Engineer: The target is the actinomycete pyrroloquinoline quinone biosynthesis protein PqqD: MSDQVPVLAPCEVPRRVLGIRIRRSGQDVLLGFEDNALLLEGAGALIYRAVDGTRSVGVLARLLAHEYGIEEEEALADVSDFLADLTAQKIIEFSP

The starting minibinder is: GEEEEEGPASPEEAEFEDAVLRFVRMLREGPSPSESYRRLYRKYPNRTMNFSRDGIEVTINGQPVPAEESAEFNRGFLEFLNQ

Predicted structure:
């Protein structure tokens, strides 16, 4: 993460974009939209399943840190990178 | 199954999504010749895989994986769809 890219503040709260089909298969999440299917696994599936419009980035990072036994600072960086990727794909969004 | 759906799916969309789930199960539980693919699958645990009828695009934190690794994913998936 560089000074050129905004860091997601731990208080920011993501929400799921409406209209995306969601299928669960065990621990995985398959997202359907248009003619595509996007598979989320492992940490990505854990994070996406926890996004409900009420949990902040900070809360999501703590969930990840707890599940994978990593430091919260590391989890915050990982969650921020993943959420930015999903935002770029228009799978999640943050309020302006 | 254990599927949870939100929103309507056309029959074609549902069939494709079912095929994707079967492919993923094969990758996890299947024998050779999936071994090199399973190795790539485990190498990038934070990946996303976008499936279409033209192939798979695999990205990690918004960056495409190297073309030779992507080619292995594509070949395996397209072979599966043509069975």
């Amino acid at each position: 993460m560089s000074d050129q890219v905004p860091v997601l503040a731990p208080c920011e709260v993501p929400r799921r974009v409406l209209g995306i089909r969601i299928r669960r298969s065990g621990q995985d999440v398959l997202l359907g939209f248009e003619d595509n299917a996007l598979l989320l696994e492992g940490a990505g599936a854990l994070i996406y399943r926890a996004v409900d419009g009420t949990r902040s980035v900070g809360v999501l990072a703590r969930l990840l840190a707890h599940e994978y036994g990593i430091e919260e600072e590391e989890a915050l960086a990982d969650v921020s990178d993943f959420l930015a990727d999903l935002t770029a794909q228009k799978i999640i969004e943050f309020s302006p | 199954g254990e599927e949870e759906e939100e929103g309507p799916a056309s029959p074609e969309e549902a069939e494709f999504e079912d095929a994707v789930l079967r492919f993923v199960r094969m990758l996890r539980e299947g024998p050779s010749p999936s071994e090199s693919y399973r190795r790539l699958y485990r190498k990038y645990p934070n990946r996303t895989m976008n499936f279409s009828r033209d192939g798979i695009e695999v990205t990690i934190n918004g960056q495409p994986v190297p073309a030779e690794e992507s080619a292995e994913f594509n070949r395996g998936f397209l072979e599966f769809l043509n069975q």

Where do they meet?

Analyst: Every structure and outcome here is computed, and none comes from an assay. The binder's first helix lies across target strand residues R21, R23, L30 and L39, while its first strand pairs with the target backbone at A37 and L39.

Engineer: Binder V20, in that helix, touches target L30, and M49 pairs with and touches target L39. Do V to R at position 20 and M to V at position 49 push affinity up or down?

Analyst: Far down, by prediction. No reliable pose emerges. Arginine may suit the leucine surface poorly, but either swap could be responsible.

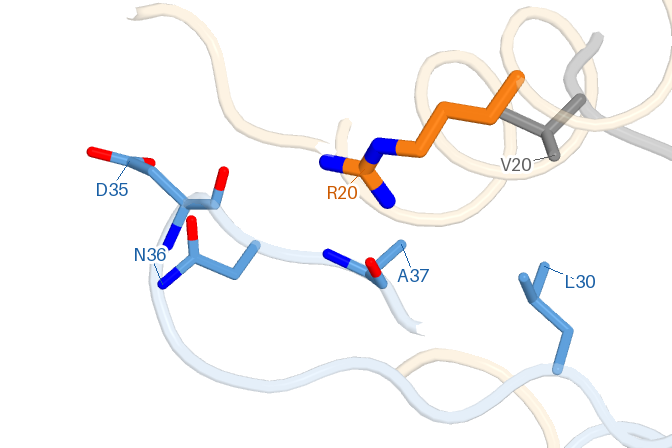
V to R at position 20 near target L30 and A37, with the old side chain gray, the new orange and the target blue. The close-ups each come from a single predicted structure, whose polar contacts are dashed; the text follows the consensus of the predictions, so the two can differ.

Engineer: Binder E5 grazes target I22, and strand residue T48 rests on target L40. Are E to V at position 5 and T to I at position 48 harmful or helpful?

Analyst: Helpful, in the model, so this becomes the template, the design we build on. V5 still only grazes, but I48 reaches target L38, L40, F82, D85 and L86, probably filling a largely hydrophobic patch.

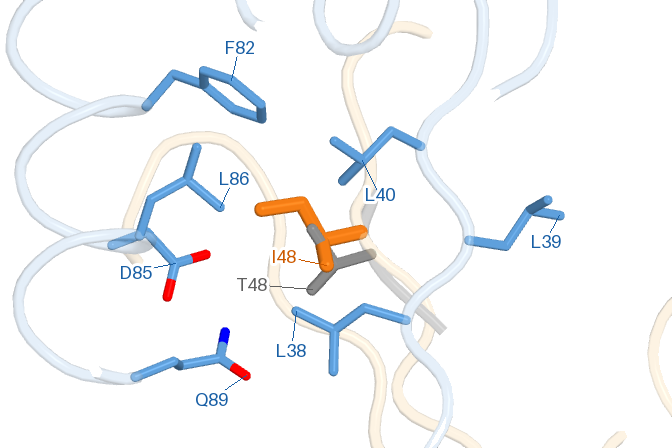
T to I at position 48, with target L38, L40, F82 and L86.

Engineer: Binder G1 and third-helix N74 make no lasting contact. How would binding shift with G to S at position 1 and N to S at position 74?

Analyst: It is predicted to strengthen, and both swaps stay. Neither serine holds the target, so contacts don't explain it.

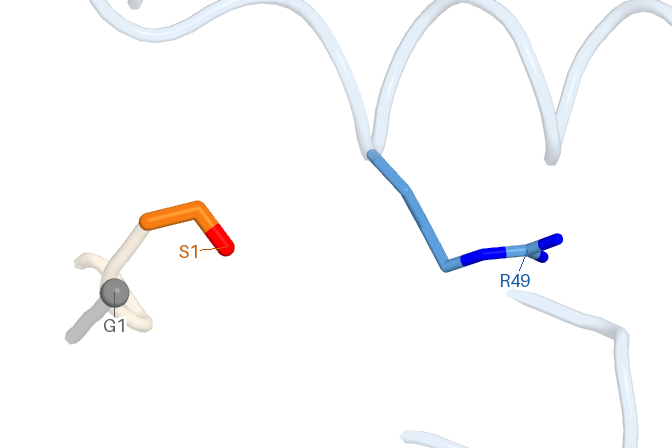
G to S at position 1, with target R49 and the old binder overlaid on the new pose.

Engineer: Binder helix residue E17 forms salt bridges with target R21 and R23, and strand residue F51 touches target A37 and L39. What is the impact of E to D at position 17 with F to H at position 51?

Analyst: Negative, by prediction. D17 loses target R23, perhaps for lack of reach. H51 trades packing on target A37 for another hydrogen bond, and binder M49 stops packing against target L39.

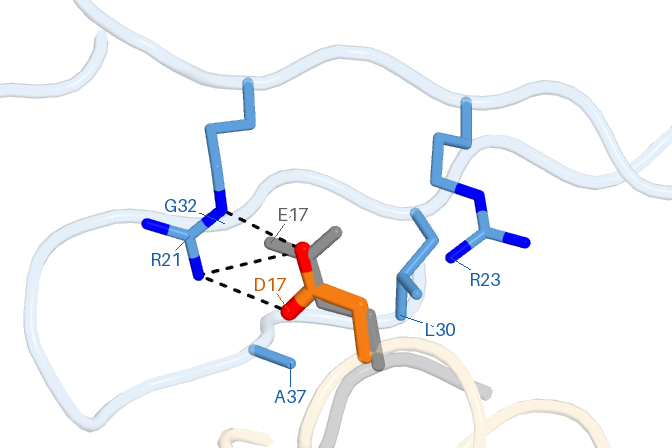
E to D at position 17, with target R21, R23 and L30.

Engineer: Binder P8 grazes target R21, D18 bridges to target R23, and E57 has no steady partner. A verdict on P to E at position 8, D to R at position 18 and E to V at position 57?

Analyst: Improvement, as computed, and all three join the template. R18 sits near the like-charged target R23, but binder E3 now bridges to that arginine, V5 lies against it, and E4 pairs with the backbone of target R24. Engaging this N-terminal tail may outweigh the repulsion.

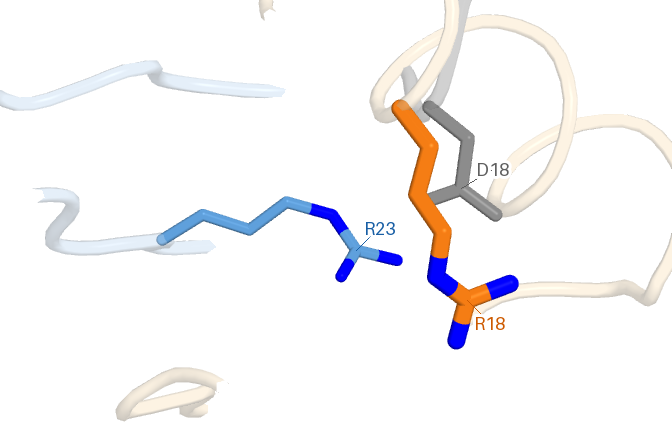
D to R at position 18, with target R23.

Engineer: Binder helix residue L21 covers target S25 and L30, and second-strand T59 hydrogen-bonds to target D85. Does affinity rise or fall with L to Q at position 21 and T to E at position 59?

Analyst: Predicted affinity falls steeply. Q21 touches target R23 and L30, while E59 loses the bond and only brushes target Q89. Poorer hydrophobic cover and an acid near an acid are both plausible causes.

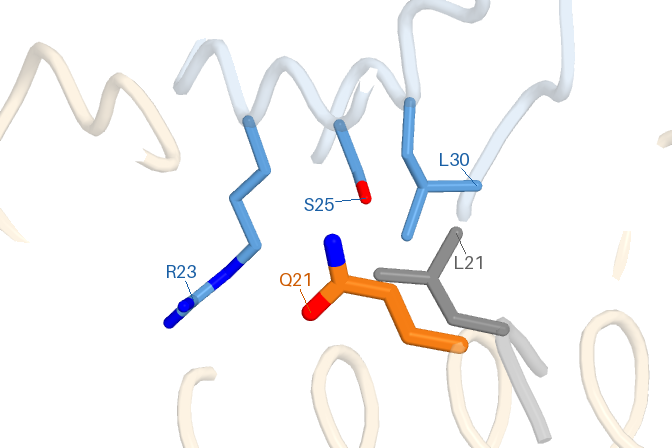
L to Q at position 21, with target R23, S25 and L30.

Engineer: Binder F51 pairs with target A37 and leans on L39. Does F to W at position 51 help or harm?

Analyst: The model shows great harm. W51 keeps those contacts and adds packing on target A37, but binder N50 loses its hydrogen bond to target N36 and its contact with L38. The larger ring may disturb the strand.

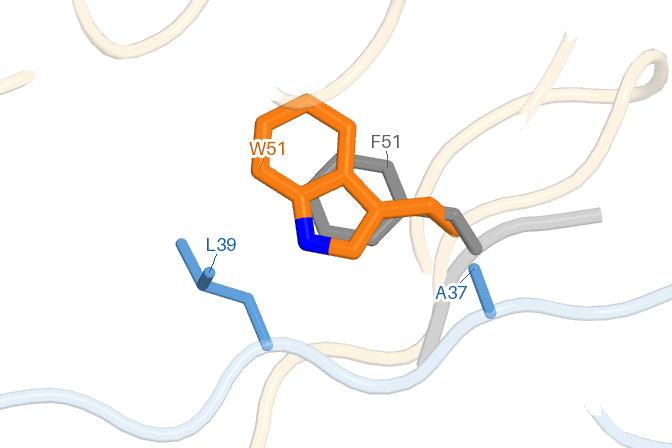
F to W at position 51, with target A37 and L39.

Engineer: Binder helix residue A14 skims target R23, and I48 touches target L38, L40, F82 and D85. How would binding move with A to Y at position 14 and I to F at position 48?

Analyst: It is expected to weaken sharply. F48 loses target L40. Y14 settles against target R23, which loses its bridge to binder E3. Either ring could be too bulky.

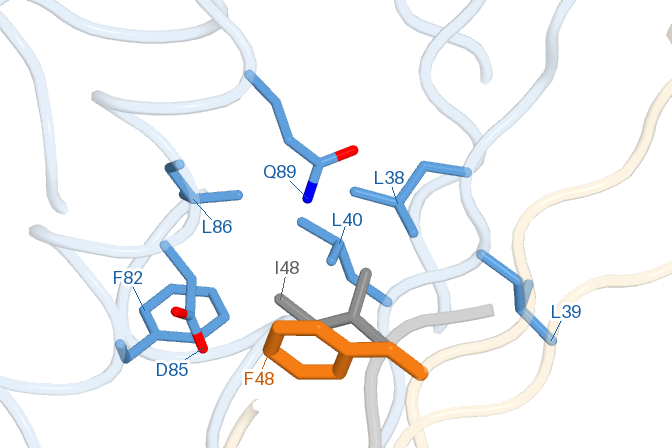
I to F at position 48, with target L38, L40, F82 and D85.

Engineer: Binder E8 grazes target R21, E17 bridges both arginines, and I48 fills its patch. How would you describe E to I at position 8, E to D at position 17 and I to T at position 48?

Analyst: Negative, as modelled. I8 still grazes, D17 loses the bridge to target R23, and T48 hardly reaches the leucines. Both smaller side chains probably contribute.

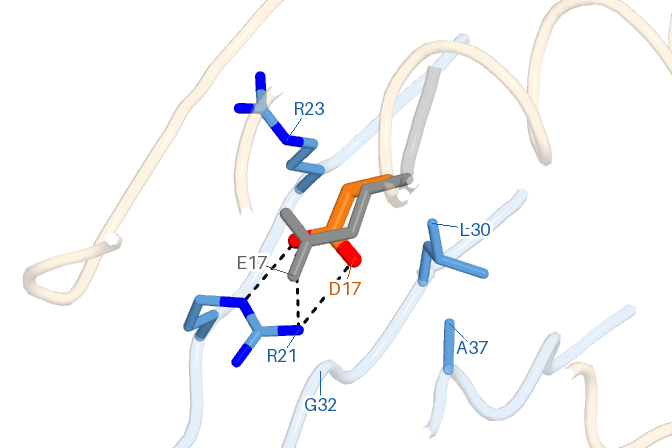
E to D at position 17, with target R21, R23 and L30.

Engineer: Besides E8 near target R21, binder M49 pairs with target L39 and loop residue N61 touches target D81. What change follows E to Y at position 8, M to F at position 49 and N to K at position 61?

Analyst: None, roughly, in predicted binding, so the template stands. Y8 remains peripheral, F49 touches target L39 and E41, and K61 bridges to target D81. The added contacts bring no clear gain.

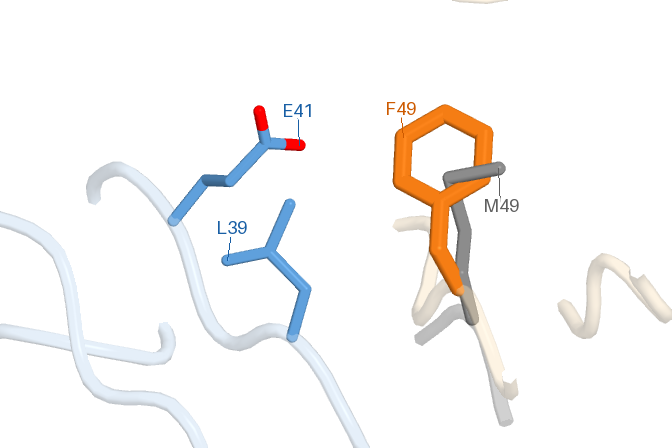
M to F at position 49, with target L39 and E41.

Engineer: Binder E4 pairs with target R24, and helix residue E13 bridges to target R21. Up or down for E to D at position 4 and E to W at position 13?

Analyst: Neither, the prediction suggests, so they aren't kept. D4 retains the backbone bond. W13 leaves target R21 for D35 and N36, where packing may offset the lost bridge.

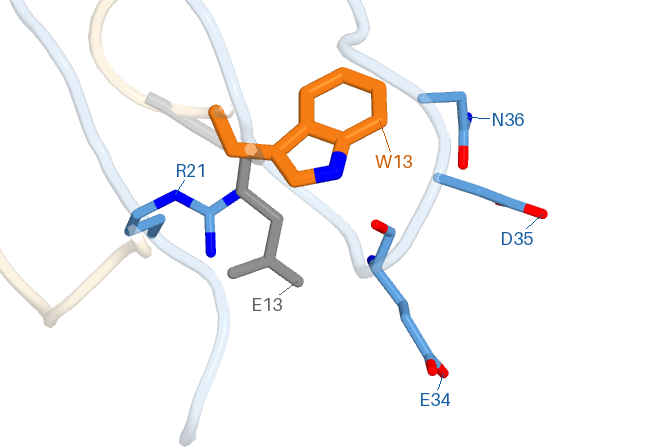
E to W at position 13, with target R21, D35 and N36.

Engineer: Binder E4 holds target R24, F16 touches target A37, and loop residue R47 bridges to target E41. Are E to K at position 4, F to M at position 16 and R to D at position 47 helpful or harmful?

Analyst: Very harmful, as computed, with no dependable placement of the binder. Both charge reversals would face like charges, a possible cause.

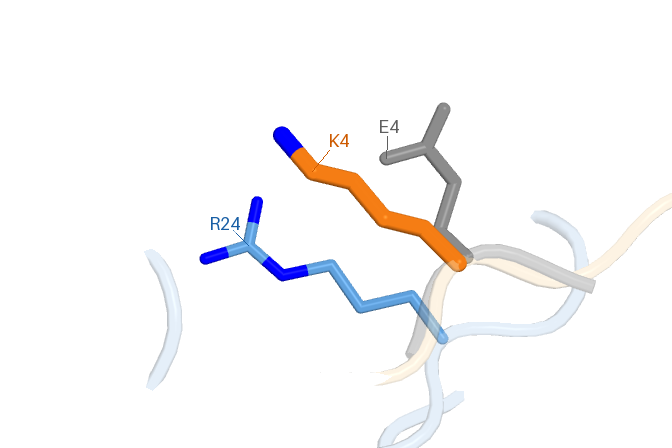
E to K at position 4, with target R24.

Engineer: Binder I48 contacts target L38, L40, F82 and D85. How would binding shift with I to T at position 48 alone?

Analyst: It is predicted to weaken. T48 keeps only target L38, and binder N50 and G62 lose hydrogen bonds. This mutant isolates isoleucine's benefit, which likely comes from burying nonpolar surface.

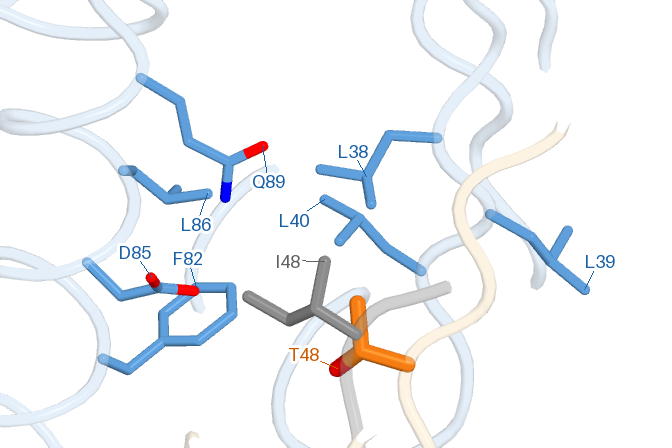
I to T at position 48, with target L38, L40, F82 and D85.

Engineer: Binder V20 rests on target L30. What impact does V to I at position 20 have?

Analyst: Positive, by prediction, making this the template. I20 touches the same leucine, perhaps more snugly with its extra carbon. Binder A9 gains target R21, and binder Y37 replaces Y41 in bonding to target E41.

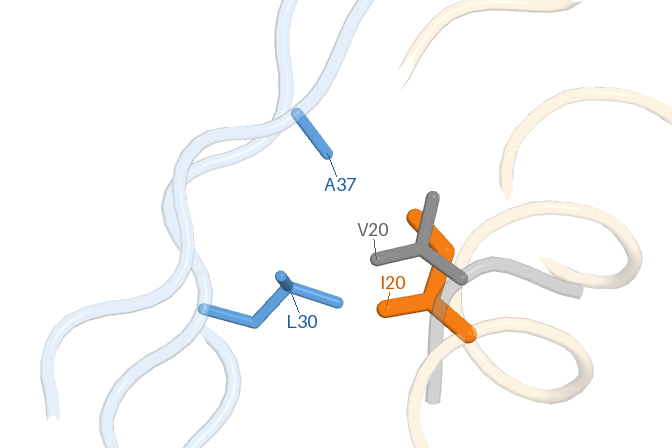
V to I at position 20, with target L30 and A37.

Engineer: Binder E6 pairs with target I22, R18 neighbors target R23, and helix residue R28 bridges to target D28 and E41. A verdict on E to D at position 6, R to D at position 18 and R to I at position 28?

Analyst: Decline, and the modelled drop is large. D18 regains its bridge to target R23, but D6 merely brushes target I20, and binder I28 loses both bridges. Those losses probably dominate.

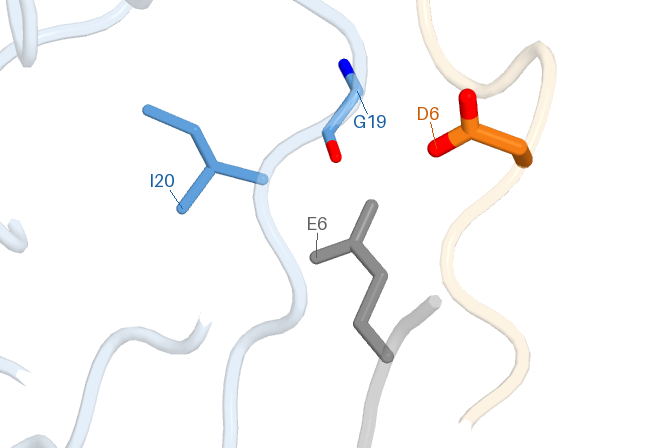
E to D at position 6, with target G19 and I20 and the old binder overlaid on the new pose.

Engineer: Binder E17 bridges to target R21 and R23, and N50 hydrogen-bonds to target N36. Do E to Q at position 17 and N to L at position 50 raise or lower affinity?

Analyst: They lower predicted affinity. Q17 exchanges two salt bridges for a hydrogen bond to target R23, and L50 keeps its packing without the bond. Either polar loss could matter.

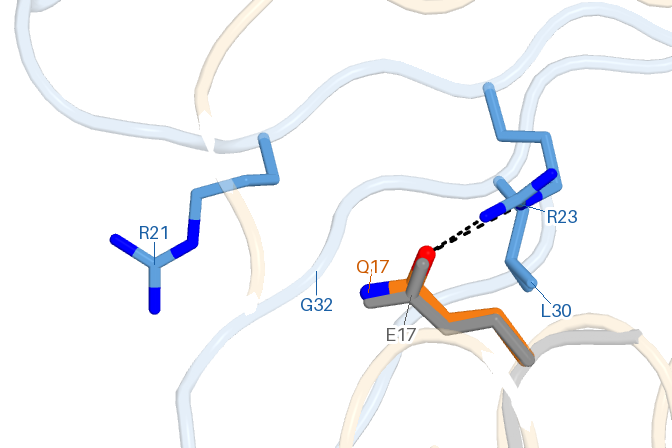
E to Q at position 17, with target R21, R23 and L30.

Engineer: Binder E3 and E4 bridge to target R23 and R24 respectively. Do E to Y at position 3 and E to Y at position 4 harm or help?

Analyst: They harm the modelled complex. The tail appears to slip by one residue: Y3 pairs with target R24, V5 with target I22, and Y4 lies against target R21 and R23. Acids may suit these arginines better.

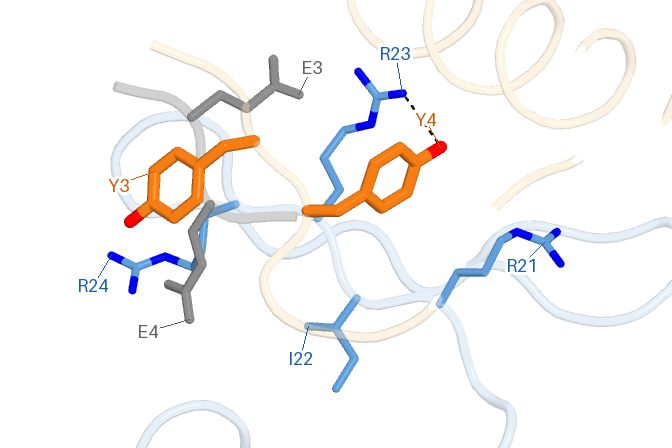
E to Y at positions 3 and 4, with target R21 through R24 and the old binder overlaid on the new pose.

Engineer: Which design comes out best?

Analyst: The template carrying S1, V5, E8, R18, I20, I48, V57 and S74. It is predicted to bind far better than the start, with a confidently modelled interface: SEEEVEGEASPEEAEFERAILRFVRMLREGPSPSESYRRLYRKYPNRIMNFSRDGIVVTINGQPVPAEESAEFSRGFLEFLNQ

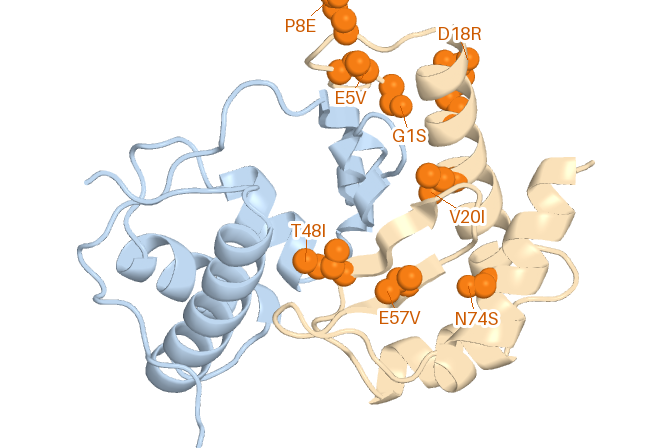
The final complex, with the target pale blue, the binder pale orange and the changed side chains as orange spheres.

Engineer: What does this target want from a binder?

Analyst: The predictions favor a strand paired with target A37 and L39, with isoleucine at binder position 48 against target L38, L40 and F82, and phenylalanine rather than tryptophan at 51. They also favor isoleucine at binder position 20 over target L30.

Less certainly, since those swaps come in groups, they favor binder L21 beside it, glutamates at 3, 4, 6 and 17 along the target's arginine-rich strand, binder N50 facing target N36, and arginines at 28 and 47 near target E41. They argue against polar residues on the hydrophobic patches, oversized rings at 48 or 51, and shortening or neutralizing binder E17.